Mutating a helical minibinder against Maribacter GreAB

The target is a Maribacter protein annotated as transcription elongation factor GreAB, and the sequence used may be a single domain of it.

Target sequence: MGKNVLIVEQKEYVLIKRAINLSTFIQDMTLKAILERYSVALETAKIISESDMPKNIIRINSKVTIEYPDGKLETFQLALPSELGINQNKLSIFTDKGALVFGRMEGISINSTSMQTSERFIIKEVRQRSNNIGLDMVL

The binder is a 75-residue miniprotein with three helices.

Starting binder sequence: NEEELSEKKKEAVKKMRKYVKKEVRETKKKFNKKERKIFNELLKRIEKSNSQEKLLHLFIKASEIAEQLEEERKQ

Here is the predicted structure of the unmutated complex.
């Protein structure tokens, strides 16, 4: 098994590419590194139409449960930055953990090194929301 | 020098705001008067923003809305 190739829905691909175009302005080194990680990952991503997207692939608005080595479970909704609010059950796609899971398949083990100690977990469950990509006519 | 770094961060925000405003204005041109209303609201929020995270959010929101509106035209 060679590279883990991201599977990305067409509209979500476009949105992330547009965010990457902003990276030259970003002074926050953590956010900048995350956008650069996406830039690299998207070069080899498999881009699929909405109708063809497998239900076990993590997308924007997916509800994700991960399992840590000690058996602890964490559940969050992957979201765009603006959808975070005070709700601690949402996680931005532009965070370390968000970027590690976006476009990945249920059942995959994640092993990562960051500025902190290595993160290890299994993507235990992915549930999709019935909503379209984040159209909200009220801001 | 903290003051110099703060001014460089403010400069980066201004450059980002300018870029985002330009892109959203260009996107808005694709749509009719009724559809442009939401982009005008986004532009007001972009103008008031001093946060790069907020600017990123508003830029992505404008892109989502544009894609949704284009999809609706195909129906």
């Amino acid at each position: 098994m060679g590279k883990n190739v991201l599977i990305v829905e067409q509209k979500e691909y476009v949105l992330i590419k547009r965010a990457i175009n902003l990276s030259t302005f970003i002074q926050d080194m953590t956010l900048k590194a995350i956008l650069e990680r996406y830039s690299v990952a998207l070069e080899t991503a498999k881009i699929i139409s909405e109708s063809d997207m497998p239900k076990n692939i993590i997308r924007i608005n997916s509800k994700v449960t991960i399992e840590y080595p000690d058996g602890k479970l964490e559940t969050f909704q992957l979201a765009l930055p603006s959808e975070l609010g005070i709700n601690q059950n949402k996680l931005s796609i532009f965070t370390d953990k968000g970027a590690l899971v976006f476009g990945r398949m249920e059942g995959i083990s994640i092993n990562s090194t960051s500025m902190q100690t290595s993160e290890r977990f299994i993507i235990k469950e992915v549930r999709q929301r019935s909503n379209n990509i984040g159209l909200d006519m009220v801001l | 020098n903290e003051e110099e770094l703060s001014e460089k961060k403010k400069e980066a925000v201004k450059k980002m705001r300018k870029y985002v405003k330009k892109e959203v204005r260009e996107t808005k041109k694709k749509f009719n008067k009724k559809e442009r209303k939401i982009f005008n609201e986004l532009l007001k929020r972009i103008e008031k923003s001093n946060s790069q995270e907020k600017l990123l959010h508003l830029f992505i929101k404008a892109s989502e809305i544009a894609e949704q509106l284009e999809e609706e035209r195909k129906q």

The site on the target is a largely hydrophobic surface built around Leu15, Ala19, Leu22, Phe25, Leu31 and Phe94, with Lys11 and Arg18 alongside. It is bordered by the stretch from Leu80 to Glu83 and by a C-terminal tail ending in Leu139. The binder lays helices 1 and 3 across this surface, while helix 2 meets the tail.

All structures and effects on binding here are computed, judged from predicted complexes without any measurement. Each mutant is compared with the parent, the best design so far, which at first is the starting sequence.

1. Per the model, E41F probably leaves recognition of the target intact. Glu41, on binder helix 2, lies against target Leu139, whereas the phenylalanine finds no lasting partner. Binder Ile38 and Arg45 also lose contacts with the tail. Placing an aromatic ring near a leucine does not guarantee that the two pack, and the parent is kept.

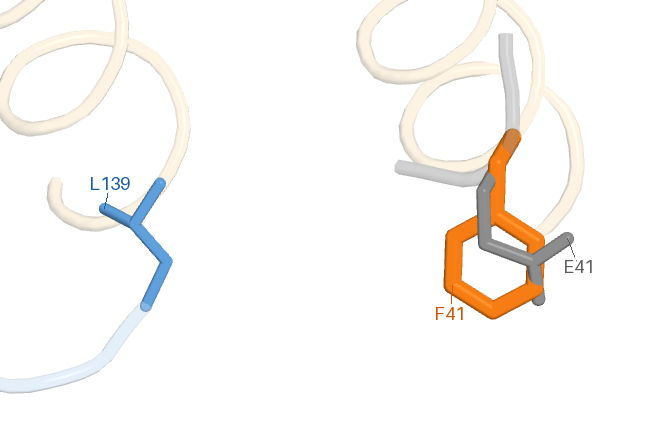
E41F beside target Leu139, with the old side chain in gray, the new one in orange and target residues in blue. Throughout, dashed lines are the polar contacts of just the one model drawn; the discussion ignores those that don't recur across predictions.

2. Taken alone, the E41R mutant is predicted to bind about as tightly as the parent. The arginine gives up target Leu139 and only grazes Met137, while binder His57 gains a hydrogen bond to the backbone of target Ser82. With acidic, aromatic and basic residues all comparable, position 41 seems to contribute little. Glu41 stays.

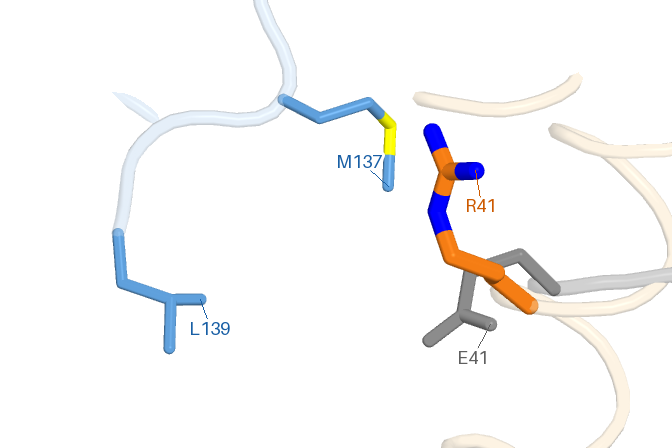
E41R with target Met137 and Leu139.

3. With R45N, binding is expected to decrease relative to the parent. Arg45, on binder helix 2, rests against target Leu139, which the shorter asparagine hardly reaches, and binder Ile38 loses target Met137. E41F shed both contacts without penalty, so asparagine's poor helix propensity may be part of the cost. The mutation is dropped.

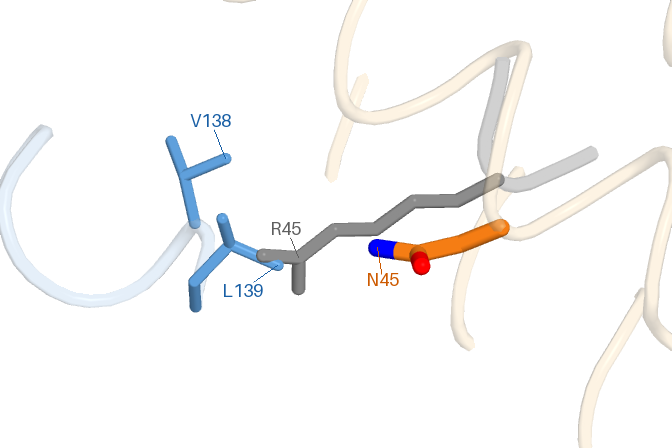
R45N with target Val138 and Leu139.

4. The S63A mutant is predicted to bind no differently from the parent. Ser63, on binder helix 3, packs against target Arg18 and hydrogen-bonds to it, while alanine just brushes Arg18 and Leu15. Two contacts with the target's tail also disappear. The hydrogen bond appears dispensable, perhaps offset by alanine's preference for helices, but the parent stands.

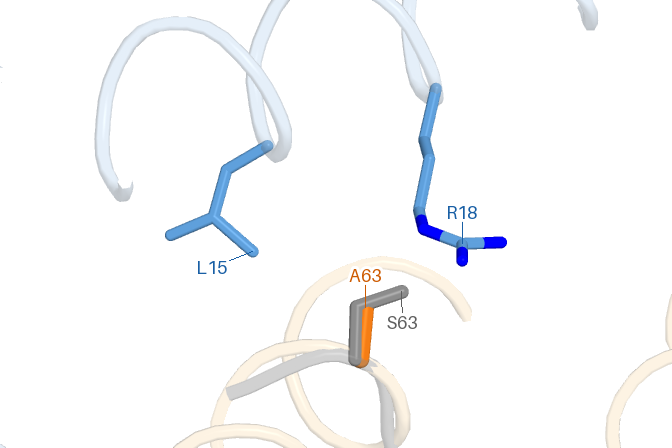
S63A with target Leu15 and Arg18.

5. The affinity of M16A is estimated to be far lower than the parent's. Met16 extends from binder helix 1 onto target Leu22, Phe25 and Ile26. The mutant cannot be placed reliably on the target, so its contacts are unknown. Most likely, a lone methyl group leaves a gap where the long, flexible side chain covered three hydrophobic residues. Met16 is retained.

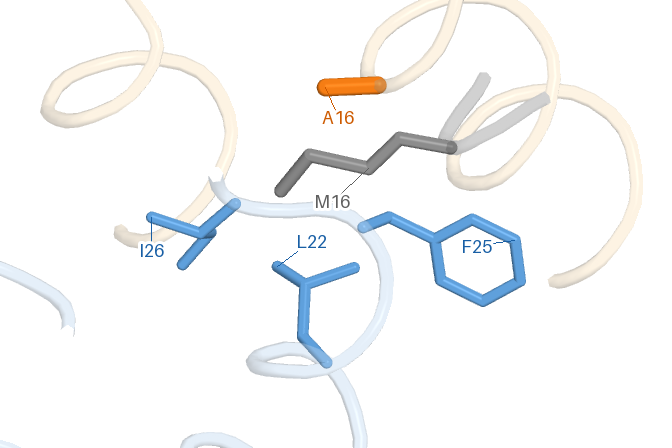
M16A with target Leu22, Phe25 and Ile26.

6. With E67D, the binder likely ranks below the parent in predicted binding. Glu67, on binder helix 3, lies along target Lys11 and Val14. Aspartate, one methylene shorter, leaves both and forms a salt bridge with target Arg18. The new ion pair apparently does not repay the lost packing and aspartate's weaker helix propensity, so Glu67 remains.

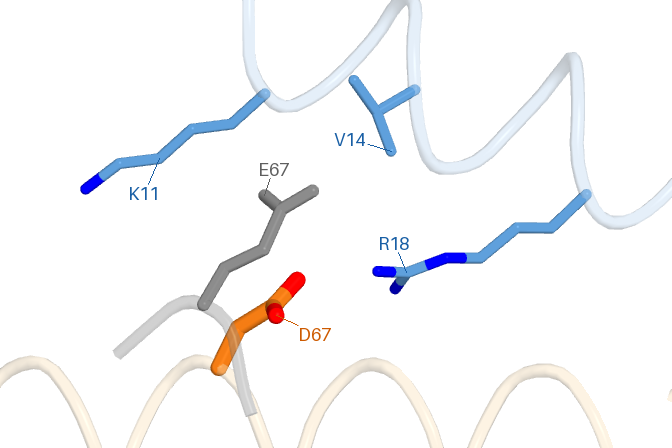
E67D with target Lys11, Val14 and Arg18.

7. K61L probably impairs recognition of the target, according to the model. Lys61, on binder helix 3, only skims target Asp136 and Leu139. Leucine packs against target Met137, but binder Ile38 loses that same residue and binder Gln68 loses target Leu135. The contacts give no clear cause, though removing a positive charge near an aspartate could matter. The parent is unchanged.

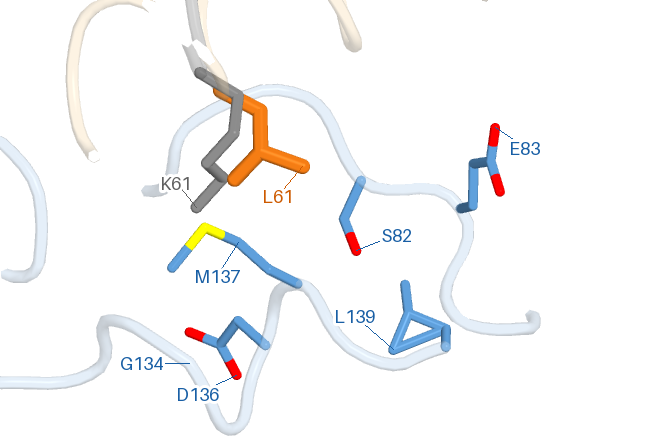
K61L with target Ser82, Glu83, Asp136, Met137 and Leu139.

8. On its own, E23R is predicted to bind less tightly than the parent. Neither side chain at this helix 1 position holds a steady contact with the target. Elsewhere, binder His57, Ile60 and Lys61 gain packing and Ile38 loses some, which does not explain the decline. An added positive charge in the neighborhood of target Arg18 is one possibility. Glu23 is kept.

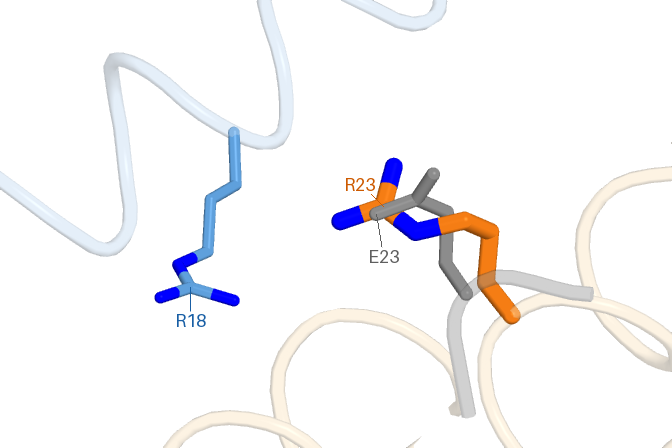
E23R with target Arg18.

9. Once V20W is introduced, binding is expected to fall sharply. Val20 sits one helical turn from binder Met16 and shares target Leu22 with it. The tryptophan mutant yields no trustworthy bound arrangement. I read this as a space that suits a small hydrophobic group and cannot accommodate an indole ring. Val20 stays.

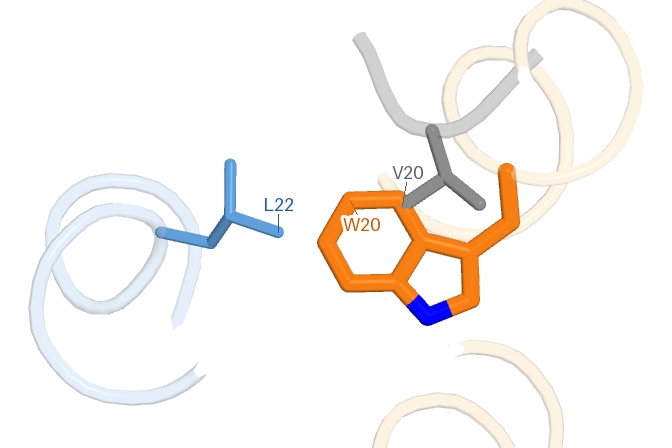
V20W with target Leu22.

10. For L42M, the modelled interface binds about as well as the parent's. Leu42, on binder helix 2, packs against target Leu139, and methionine does the same. The two are similar in size and hydrophobicity, and a chain terminus can probably adjust to either shape. The leucine is retained.

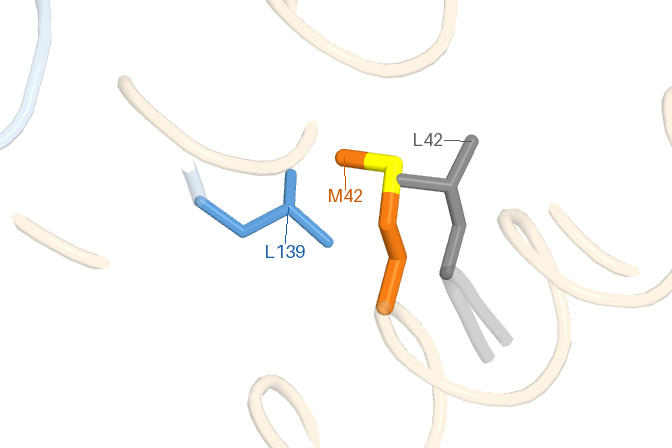
L42M with target Leu139.

11. The estimated affinity of K9L is close to that of the parent. Lys9, early in binder helix 1, makes only a glancing contact with target Gln27, and leucine settles more fully against it. Covering a polar loop residue at the rim presumably offers little hydrophobic reward. The mutation is not carried forward.

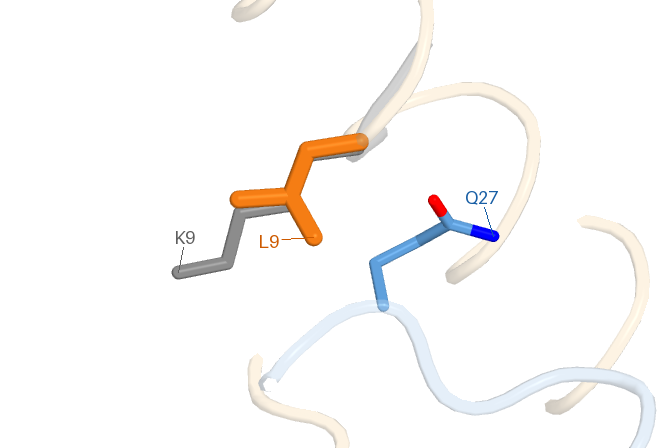
K9L with target Gln27.

12. E67K is predicted to rank far below the parent as a binder. Lysine keeps the glutamate's packing against target Lys11 but loses Val14, and it brings a positive charge toward target Lys11 and Arg18. Together with the milder loss for aspartate, this suggests that binder position 67 needs both the reach and the negative charge of glutamate, which is kept.

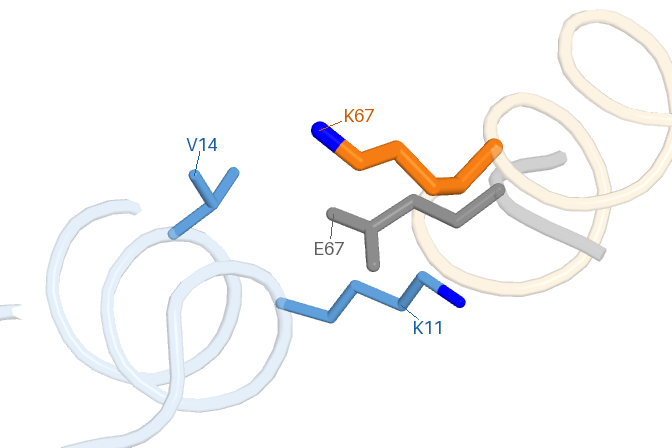
E67K with target Lys11 and Val14.

13. Per the model, T27D probably enhances recognition of the target greatly. Thr27, on binder helix 1, scarcely meets target Arg18, whereas aspartate forms a salt bridge with it, and binder Glu23 now forms another. Two carboxylates around one guanidinium plausibly outweigh the costs: binder Leu56 slips off target Phe94, and binder Glu64 approaches the like-charged target Glu83. T27D becomes the parent.

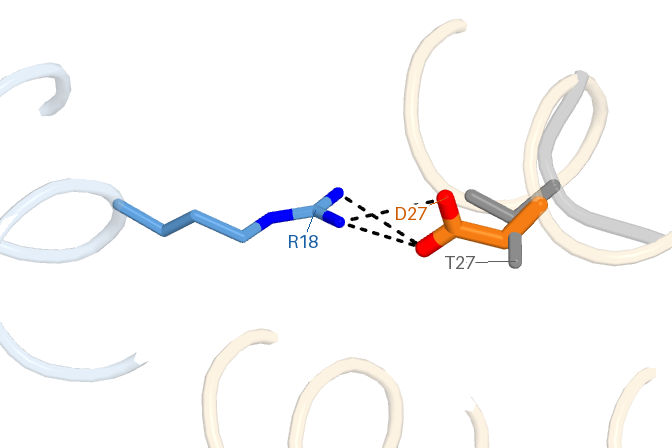
T27D with target Arg18.

14. The D27R mutant is predicted to bind far less tightly than this new parent. Arginine replaces the salt bridge with a positive charge close to target Arg18, and the bridge from binder Glu23 goes too. Binder Leu56 regains target Phe94, while Ile38 and Leu42 lose target Leu139. The order of aspartate, threonine and arginine at this position points to charge as the main factor. Asp27 stays.

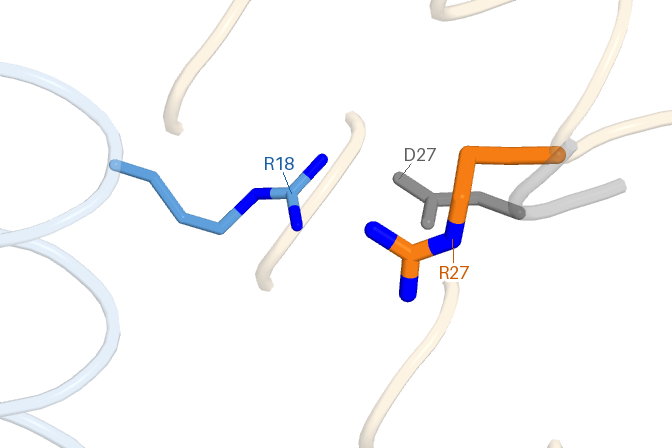
D27R with target Arg18.

15. With H57V added, binding is expected to increase. His57, on binder helix 3, packs against target Pro81 and Ser82, and valine keeps both partners, while binder Ile38, Glu41 and Leu42 all lose target Leu139. The contacts alone do not account for the gain, although a compact nonpolar group may sit more easily against the proline. The parent is now T27D+H57V.

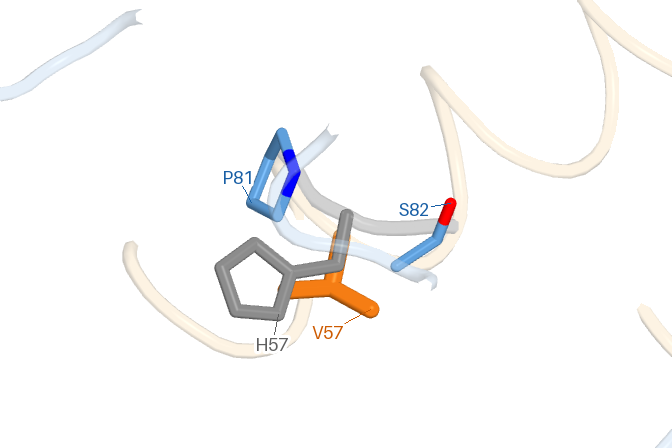
H57V with target Pro81 and Ser82.

16. For Q68E, the interface is computed to bind no differently. In the current parent, Gln68 of binder helix 3 lightly touches target Asn132 and Ile133. Glutamate packs against Ile133, and binder Ile38 recovers target Leu139. The new carboxylate finds no salt-bridge partner, which may be why this similarly shaped residue changes so little. The parent stands.

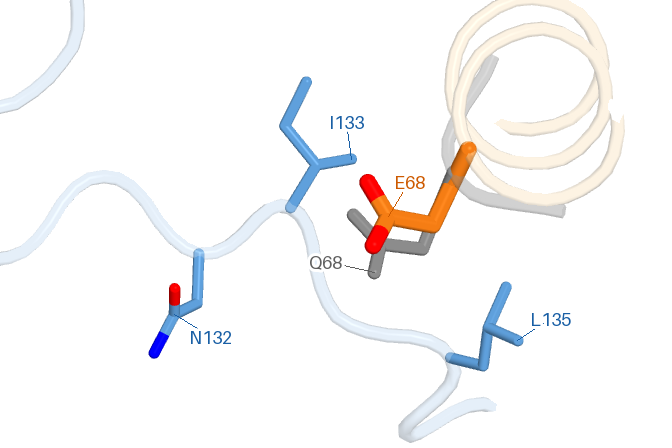
Q68E with target Asn132, Ile133 and Leu135.

17. The affinity of S63V is estimated to be near the parent's. Valine trades the serine's hydrogen bond to target Arg18 for packing against both Leu15 and Arg18. Binder Ile60 also gains target Leu15, and binder Glu64 gains target Leu135. As with alanine, the position seems content with a small side chain, polar or not. Ser63 is retained.

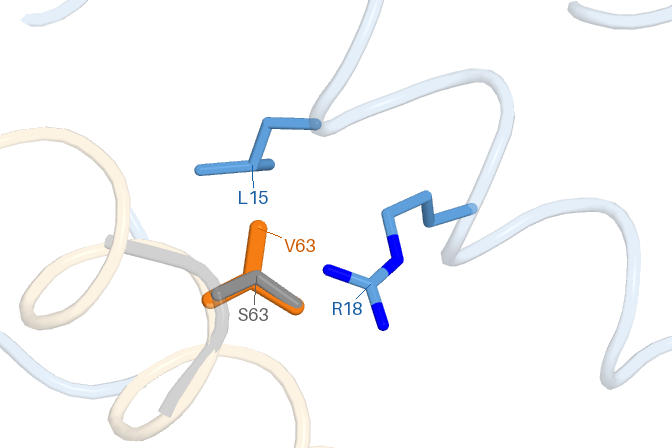
S63V with target Leu15 and Arg18.

18. With L56F, the binder likely ranks above the parent in predicted binding. Leu56, on binder helix 3, by now makes only light contact with target Ala19, Leu22, Leu31 and Phe94. Phenylalanine packs against all four and also reaches Leu35 and Pro81. Binder Ile60 gains target Pro81, and binder Lys61 forms a salt bridge with target Glu83. The larger ring seems to fill a pocket that leucine left partly empty, and the mutation is adopted.

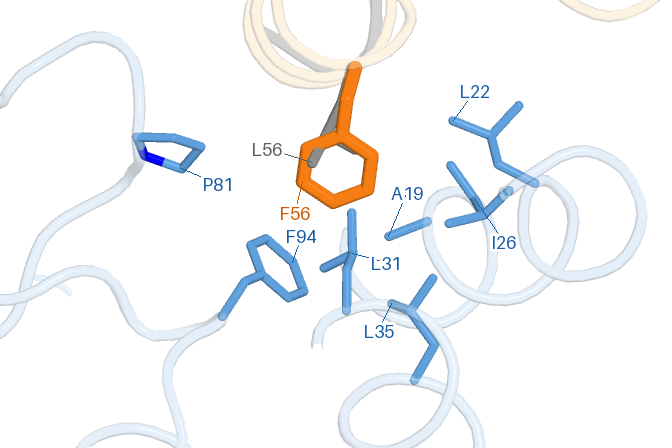
L56F with target Ala19, Leu22, Leu31, Leu35, Pro81 and Phe94.

The best design overall is T27D+H57V+L56F. It is predicted to bind far better than the starting design, with a confidently modelled interface.

Final binder sequence: NEEELSEKKKEAVKKMRKYVKKEVREDKKKFNKKERKIFNELLKRIEKSNSQEKLFVLFIKASEIAEQLEEERKQ

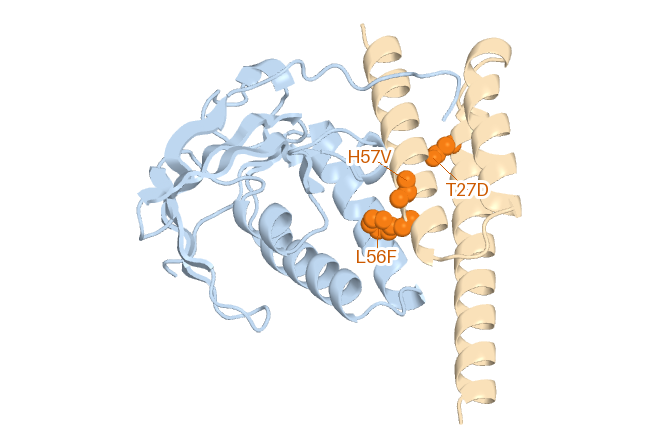
The final complex, with the target in pale blue, the binder in pale orange and the mutated side chains as orange spheres.

For this target, the predictions favor a closely fitted hydrophobic center. Binder position 56 does better with an aromatic ring in the pocket lined by target Ala19, Leu22, Leu31, Leu35, Pro81 and Phe94. Position 16 calls for a long hydrophobic side chain over target Leu22, Phe25 and Ile26, while compact valines suit positions 20 and 57. Binder Tyr19, Gln52, Phe59 and Ile60 complete this region, though their roles are untested by mutation.

Beside that center, the predictions favor acidic residues facing the target's basic patch: Asp27 and Glu23 paired with target Arg18, and a full-length glutamate at position 67 near target Val14 and Lys11. They also prefer Lys61, which ends up paired with target Glu83, over leucine, and Arg45 over asparagine. Binder positions 9, 41, 42, 63 and 68 tolerate the substitutions tried, and extra packing there brings no predicted benefit. The changes to avoid are a positive charge at 23, 27 or 67, a shortened side chain at 16, 45 or 67, and a bulky one at 20.